# Editing an antibody Fv against a bacterial M48 family metallopeptidase

Target, an M48 family metallopeptidase (possibly a single domain): MNNFCKAAAVEAFKAYFTTKGQQRFGDRVNHFAPKVGVRITGIKIKDLGFRWASCGTSGVLNFHWACMMAPLKIIDYIVVHELCHLHQRNHSDRFWNEVDKVMPDYAERKEWLRKHGASLTL

Starting Fv, numbered sequentially along each chain: VH: QVQLQQSGAELVKPGASVKLSCKASGYTFTSYSMNWVRQRPEQGLEWIGWIFPRNGRTQYNEKFKGKATLTTDTSSSTAYMQLSRLTSEDSAVYFCARDESVSYFDYWGQGTLVTVSA VL: DIVMTQSPATLSVTPGDRVSLSCRASQSIQANVHWYQQKSHESPRLLIKYASSRLSGIPSRFSGSGSGSDFTLSINSVEPEDVGVYYCQNVDGGIFTFGAGTKLELK

Predicted structure:
Amino acid sequence: MNNFCKAAAVEAFKAYFTTKGQQRFGDRVNHFAPKVGVRITGIKIKDLGFRWASCGTSGVLNFHWACMMAPLKIIDYIVVHELCHLHQRNHSDRFWNEVDKVMPDYAERKEWLRKHGASLTL
Amino acid sequence: QVQLQQSGAELVKPGASVKLSCKASGYTFTSYSMNWVRQRPEQGLEWIGWIFPRNGRTQYNEKFKGKATLTTDTSSSTAYMQLSRLTSEDSAVYFCARDESVSYFDYWGQGTLVTVSA
Amino acid sequence: DIVMTQSPATLSVTPGDRVSLSCRASQSIQANVHWYQQKSHESPRLLIKYASSRLSGIPSRFSGSGSGSDFTLSINSVEPEDVGVYYCQNVDGGIFTFGAGTKLELK
């Protein structure tokens, strides 16, 4: 496959995962937002480069399209992590206490992402 | 068995105010936003605004700012919408509806008819 | 602000017809569109979420498709009970927007 064909294939996978991501992340946010006790203002699936997700000041959650390739357990961790930013903007002890209330095994999910997160590419 | 039970029909004069209620049951009231939607005769659906009962945060359709005011009473699991300075253009059915975390409206009340008549 | 444009405004059908209702967004909204049915004198009912995900209990003759800005609700074989108004809806930045609706009626 030449460089043009490879680039076109990557863009096709990005488009596919962006479309499917709206439903997947929407459903997981709907599951966890009541448990975290927060109200978001929207969800976007984007190319975030090296980031997995972000939480804007308006409460819009952004998720990197390639997160769709992660195990559901890791997707859920990313979702809970971003929802908790509506309580605490930085990664203080208070932030991790919020995560722990909803997802007591967060440390092992965080470690998985640290070890394998860079492999979530094409 | 989520239920949203709305208050009864209102007949009011121009310039008056009215306060509509929506009593929720079958779920944790403070965990979901409550929305209000207007439907004028022979017209479509117009979103008015939402309120998040846990902290009282609201967001309004710009068209309804100054017209509608959303509040809640968490002890009775009831959402309220006050409509002020009513005109004949405010005659409509008003629905309350619960949203799934900023996606769609999964449960709707039965609607409250407001008639503004001289 | 996102504008949701539905067409046609009214669709007259015979039971058994296959019909398609159009909803177009003023900009790309990925798959963030939901479809409702409102029968006469009733509250709206959610049929389809995220463009194509049919809710439990909704007859299989209803299906949704599309992504980006162009979306379709299809009814494979219309039944008399399907008479009503169909709305598409989007949310962006906390703001909910409905299309103007398509009225489905019998000939």

Every structure and binding outcome described here was computed rather than measured.

## Heavy S31W + light Q30I

With heavy S31W + light Q30I, the modelled interface deteriorated sharply. Heavy S31 in CDR-H1 had rested against target P34, while light Q30 in CDR-L1 had touched target T18 and hydrogen-bonded to the backbone of target I45. The variant could not be placed reliably. Isoleucine cannot make that side-chain bond, and tryptophan may have crowded the proline, so either edit could have been responsible.

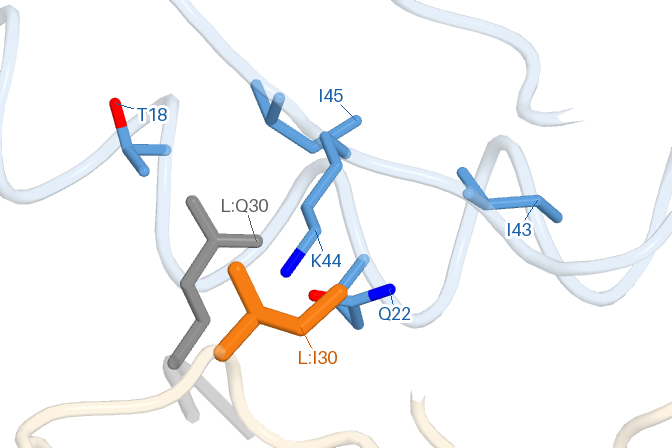
Light Q30I overlaid on the parent's pose, with the old side chain gray, the new one orange and target T18, Q22 and I43 to I45 blue. Throughout, dashed lines are the polar contacts of just the one model drawn; only those that persist from model to model count as bonds in the text.

## Heavy R54L + light I29M

Heavy R54L + light I29M left the prediction essentially unchanged, and the parent sequence stayed. In CDR-H2, leucine still touched target G37 but lost arginine's hydrogen bond to its backbone. Light I29 had only grazed target Q22, and methionine made no lasting contact. New hydrogen bonds, from heavy R57 to the target R39 backbone and from light Q30 to target Q22, may have compensated.

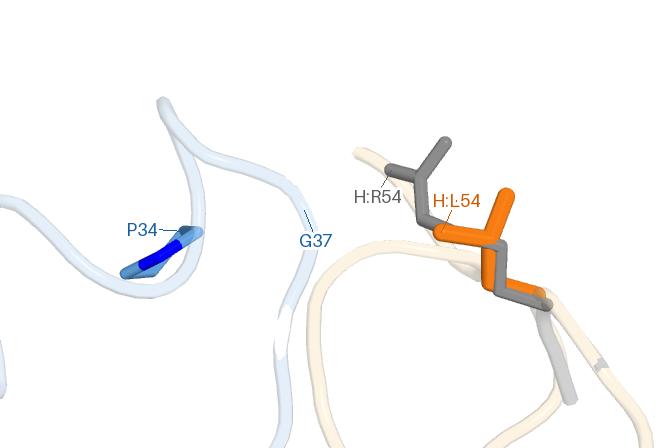
Heavy R54L beside target P34 and G37.

## Heavy Y104F + light Q30K

Heavy Y104F + light Q30K made the Fv much less likely to bind, by the model. No dependable pose emerged. Phenylalanine lacks the hydroxyl with which heavy Y104, in CDR-H3, could bond to target N30. Lysine at light 30 replaced a neutral amide with a positive charge near target K44, which may have been repulsive. The two effects could not be separated.

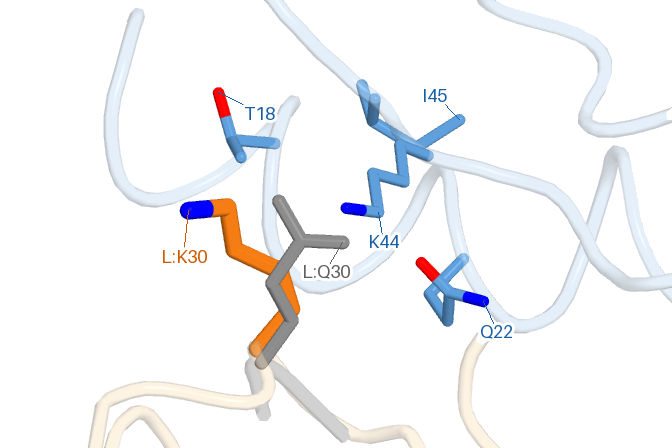
Light Q30K with target T18, Q22, K44 and I45.

## Heavy Y32W + light Y50W

The pair heavy Y32W + light Y50W was predicted to be harmless but no real gain, and was not kept. Heavy W32 lay against target P34 as tyrosine had. Light W50, in CDR-L2, still covered target Q22, Q23 and G26, adding a backbone hydrogen bond with Q23. Glycine leaves a flat patch on this helix, which seemed to suit either large ring.

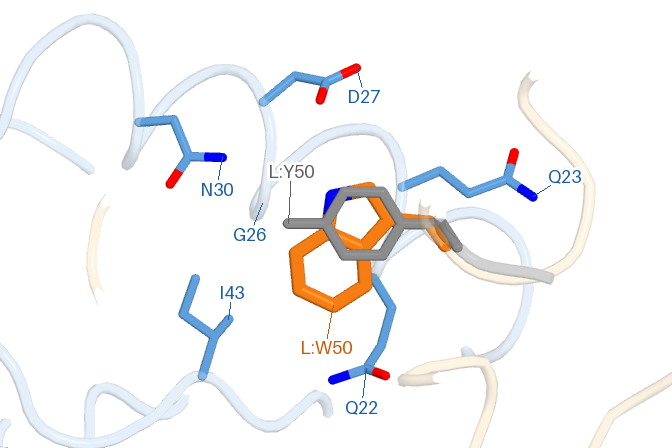
Light Y50W among target Q22, Q23, G26, D27, N30 and I43.

## Light Y50H + light G94D

Light Y50H + light G94D came out far behind in the prediction. The model found no convincing pose. Histidine offers a smaller, more polar ring to the helix patch that tyrosine had covered. Light G94 in CDR-L3 had bonded backbone to backbone with target T41, and aspartate may have disfavored the loop shape this required. Neither explanation was tested alone.

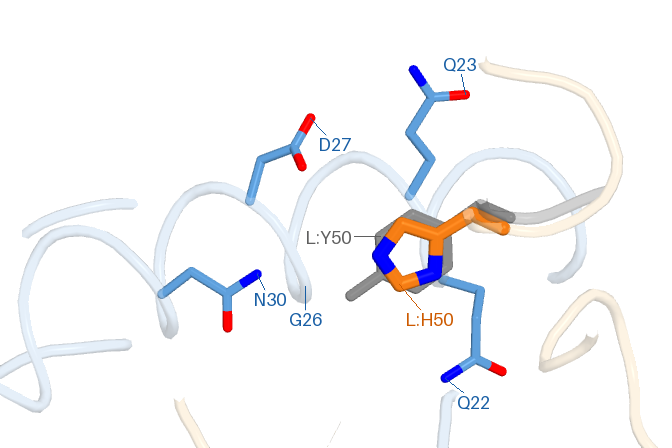
Light Y50H overlaid on the parent's pose, near target Q22, Q23, G26, D27 and N30.

## Heavy W50M + heavy S101R

Heavy W50M + heavy S101R gave a much poorer predicted binder. Heavy W50 had lain against target R39, and heavy S101 against target N30, but the variant's placement was too uncertain to read contacts. Methionine removes an aromatic face of the kind arginine favors, while a long, charged residue at heavy 101 may not have fitted against the helix.

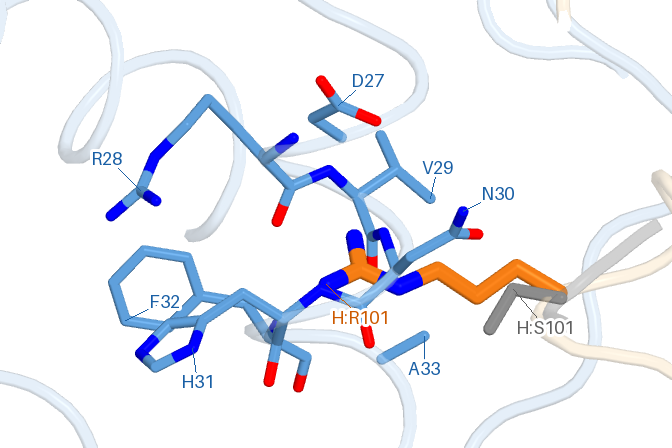
Heavy S101R overlaid on the parent's pose, beside target D27 to A33.

## Heavy E100G + heavy S101A

With heavy E100G + heavy S101A, the modelled interface improved, and this variant became the parent sequence. Both original CDR-H3 residues had touched target N30. G100 now only brushed the target, whereas A101 nestled against target V29, N30 and I40 and made a backbone hydrogen bond with N30. Heavy Y104 traded its bond to target N30 for simple packing. Together, the smaller residues probably let the loop settle into a partly hydrophobic spot.

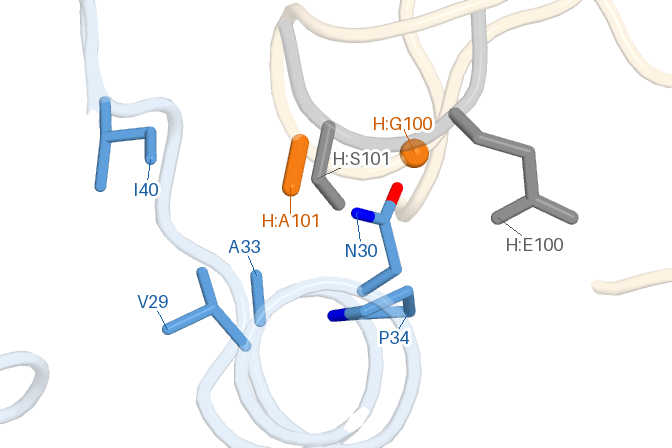
Heavy S101A and E100G with target V29, N30, A33, P34 and I40.

## Heavy D99G + heavy Y104L

Heavy D99G + heavy Y104L was predicted to be harmful, and the parent sequence stood. Glycine gave up the salt bridge to target R39, and heavy S33 and V102 lost their packing on that arginine too. Leucine still touched target N30, though heavy A101 no longer packed there. New hydrogen bonds from light N32 to target Q22 and I43 apparently did not offset the looser hold on R39.

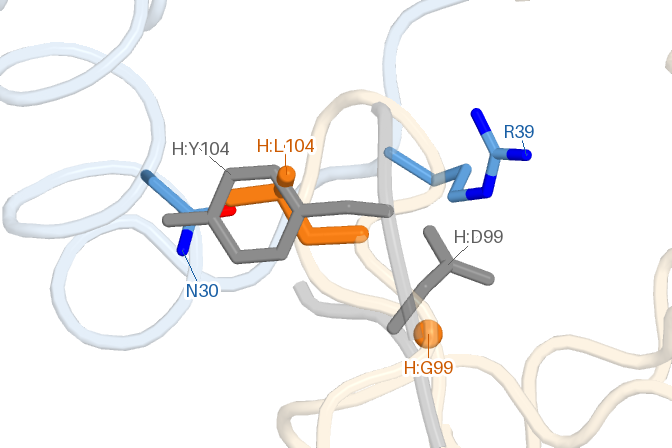
Heavy Y104L and D99G with target N30 and R39.

## Heavy F52E + heavy V102H

After heavy F52E + heavy V102H, the Fv was far less likely to bind, by the model. Heavy F52 had covered target V38 and R39; glutamate formed a salt bridge with R39 but left V38. Histidine at heavy 102 hydrogen-bonded to target R39 and the I40 backbone, but lost valine's contact with T41. Light G94 also lost its bond to target T41. The added polar contacts seemed a poor exchange for close packing.

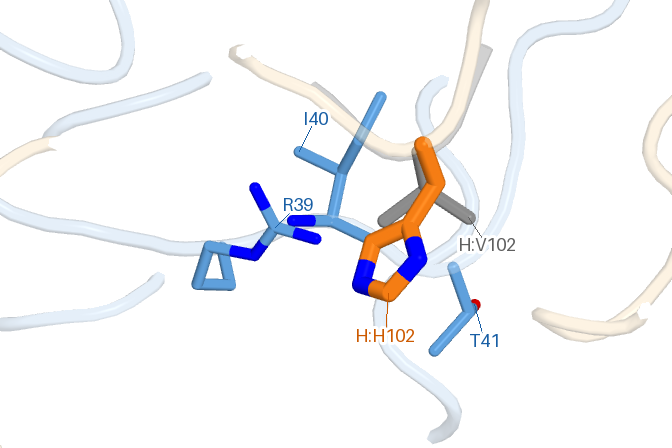
Heavy V102H against target R39, I40 and T41.

## Heavy Y32F + light G93E

Heavy Y32F + light G93E came out ahead in the prediction and was carried forward. Phenylalanine kept the contact with target P34, suggesting that the hydroxyl was dispensable. Light G93 had scarcely reached target T41 in the parent sequence, whereas E93 bonded to it backbone to backbone and touched target V60. Heavy A101 gained a backbone hydrogen bond with target R39. A better seated CDR-L3 is a plausible cause, although neither edit was isolated.

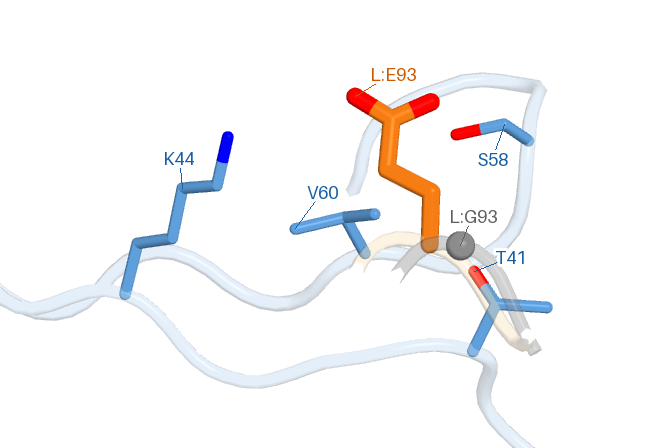
Light G93E with target T41, K44, S58 and V60.

## Heavy F52S + light S52F

The modelled interface deteriorated greatly with heavy F52S + light S52F. Heavy F52 had spanned target G37, V38 and R39, and serine held none of them, probably because it was too short. At light 52, phenylalanine exchanged a hydrogen bond to target Q23 for contact with T19. Backbone hydrogen bonds between heavy A101 and target R39, and between light Y50 and target Q23, also disappeared, although light D92 gained a salt bridge to target K44.

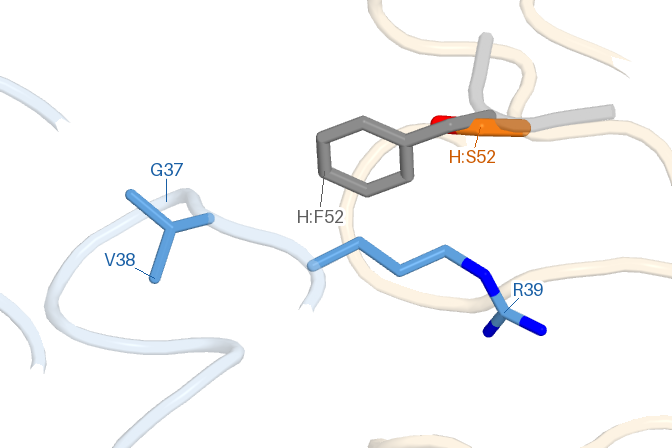
Heavy F52S beside target G37, V38 and R39.

## Heavy Y104W + light G94P

Heavy Y104W + light G94P yielded a poorer predicted binder and was dropped. Tryptophan kept the contact with target N30 and extended to G26, but light Y50 lost its hydrogen bond to N30, and heavy S31 its bond to the target P34 backbone. Proline, which lacks a backbone NH and restricts loop shape, lost light G94's bond to target T41. These losses may have outweighed the added packing.

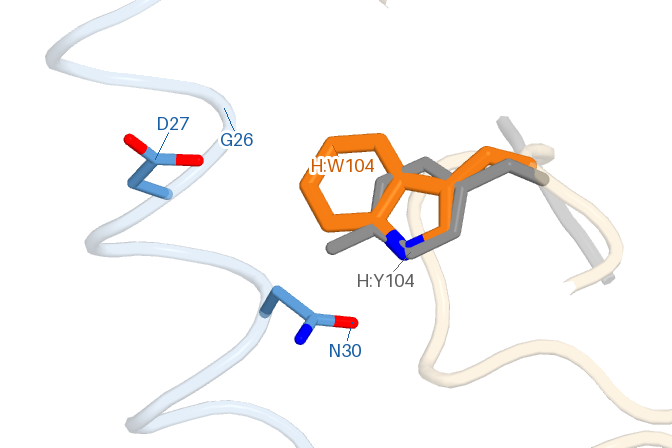
Heavy Y104W near target G26, D27 and N30.

## Heavy S33A + heavy V102A

Heavy S33A + heavy V102A was predicted to be helpful and became the new parent sequence. A33 stayed against target R39 without serine's hydrogen bond. Heavy V102 had by now been touching target I40, G42 and I43, whereas alanine touched T41. Light D92 gained a salt bridge to target K44, while heavy F52 left target G37 and heavy A101 lost its bond with target R39. Less bulk may have eased the fit, but the contacts do not clearly explain the gain.

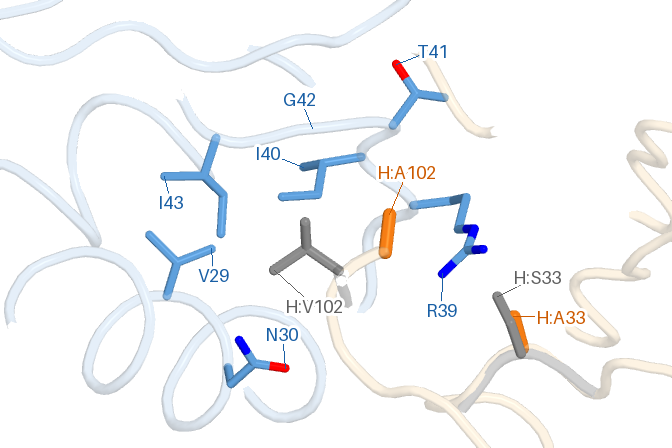
Heavy V102A and S33A with target V29, N30 and R39 to I43.

## Heavy F52E + light D92E

Heavy F52E + light D92E fell behind in the prediction and was not kept. Light E92 preserved the salt bridge to target K44. Heavy E52 touched target R39, this time without a salt bridge, and again lost V38. The missing ring was the likelier cause, since every variant lacking heavy F52 fared worse, though each carried a second edit.

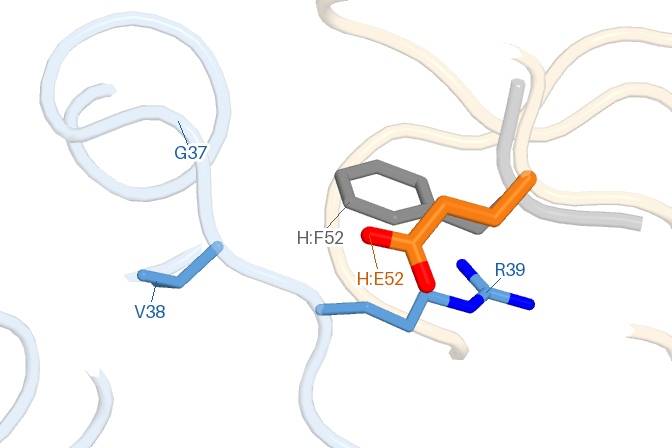
Heavy F52E beside target G37, V38 and R39.

## The resulting design

The best design carried heavy Y32F + S33A + E100G + S101A + V102A and light G93E. It was a far better predicted binder than the start, with a confidently modelled interface.

Its sequence: VH: QVQLQQSGAELVKPGASVKLSCKASGYTFTSFAMNWVRQRPEQGLEWIGWIFPRNGRTQYNEKFKGKATLTTDTSSSTAYMQLSRLTSEDSAVYFCARDGAASYFDYWGQGTLVTVSA VL: DIVMTQSPATLSVTPGDRVSLSCRASQSIQANVHWYQQKSHESPRLLIKYASSRLSGIPSRFSGSGSGSDFTLSINSVEPEDVGVYYCQNVDEGIFTFGAGTKLELK

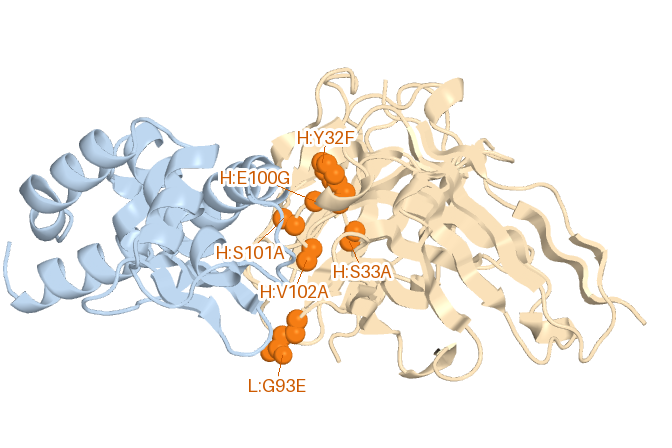
The whole final complex, with the target pale blue, the binder pale orange and side chains that differ from the start as orange spheres.

## What the target wants from a binder

Because edits came in pairs, preferences at single positions remain inferences. Around target R39, the predictions favored aromatic rings at heavy 50 and 52, aspartate at heavy 99 for the salt bridge, and alanine at heavy 33. They also favored small residues at heavy 100 to 102, where CDR-H3 met target V29, N30, I40 and T41.

Along the target helix, the favored arrangement had a large ring at light 50 over G26, tyrosine at heavy 104 against N30 and a ring at heavy 32 against P34. Light Q30 and S52 supplied small or neutral hydrogen-bonding partners for target Q22, I45 and Q23, and light K49 paired with target D27. In CDR-L3, light D92 paired with target K44, while light E93 and G94 held target T41 through their backbones.

The predictions argued against replacing heavy F52 with a polar residue, removing heavy D99's charge, putting larger polar side chains at heavy 101 or 102, and replacing light Q30 or G94. Overall they favored a compact CDR-H3 flanked by aromatic rings, and extra hydrogen bonds or salt bridges did not by themselves make a better predicted binder.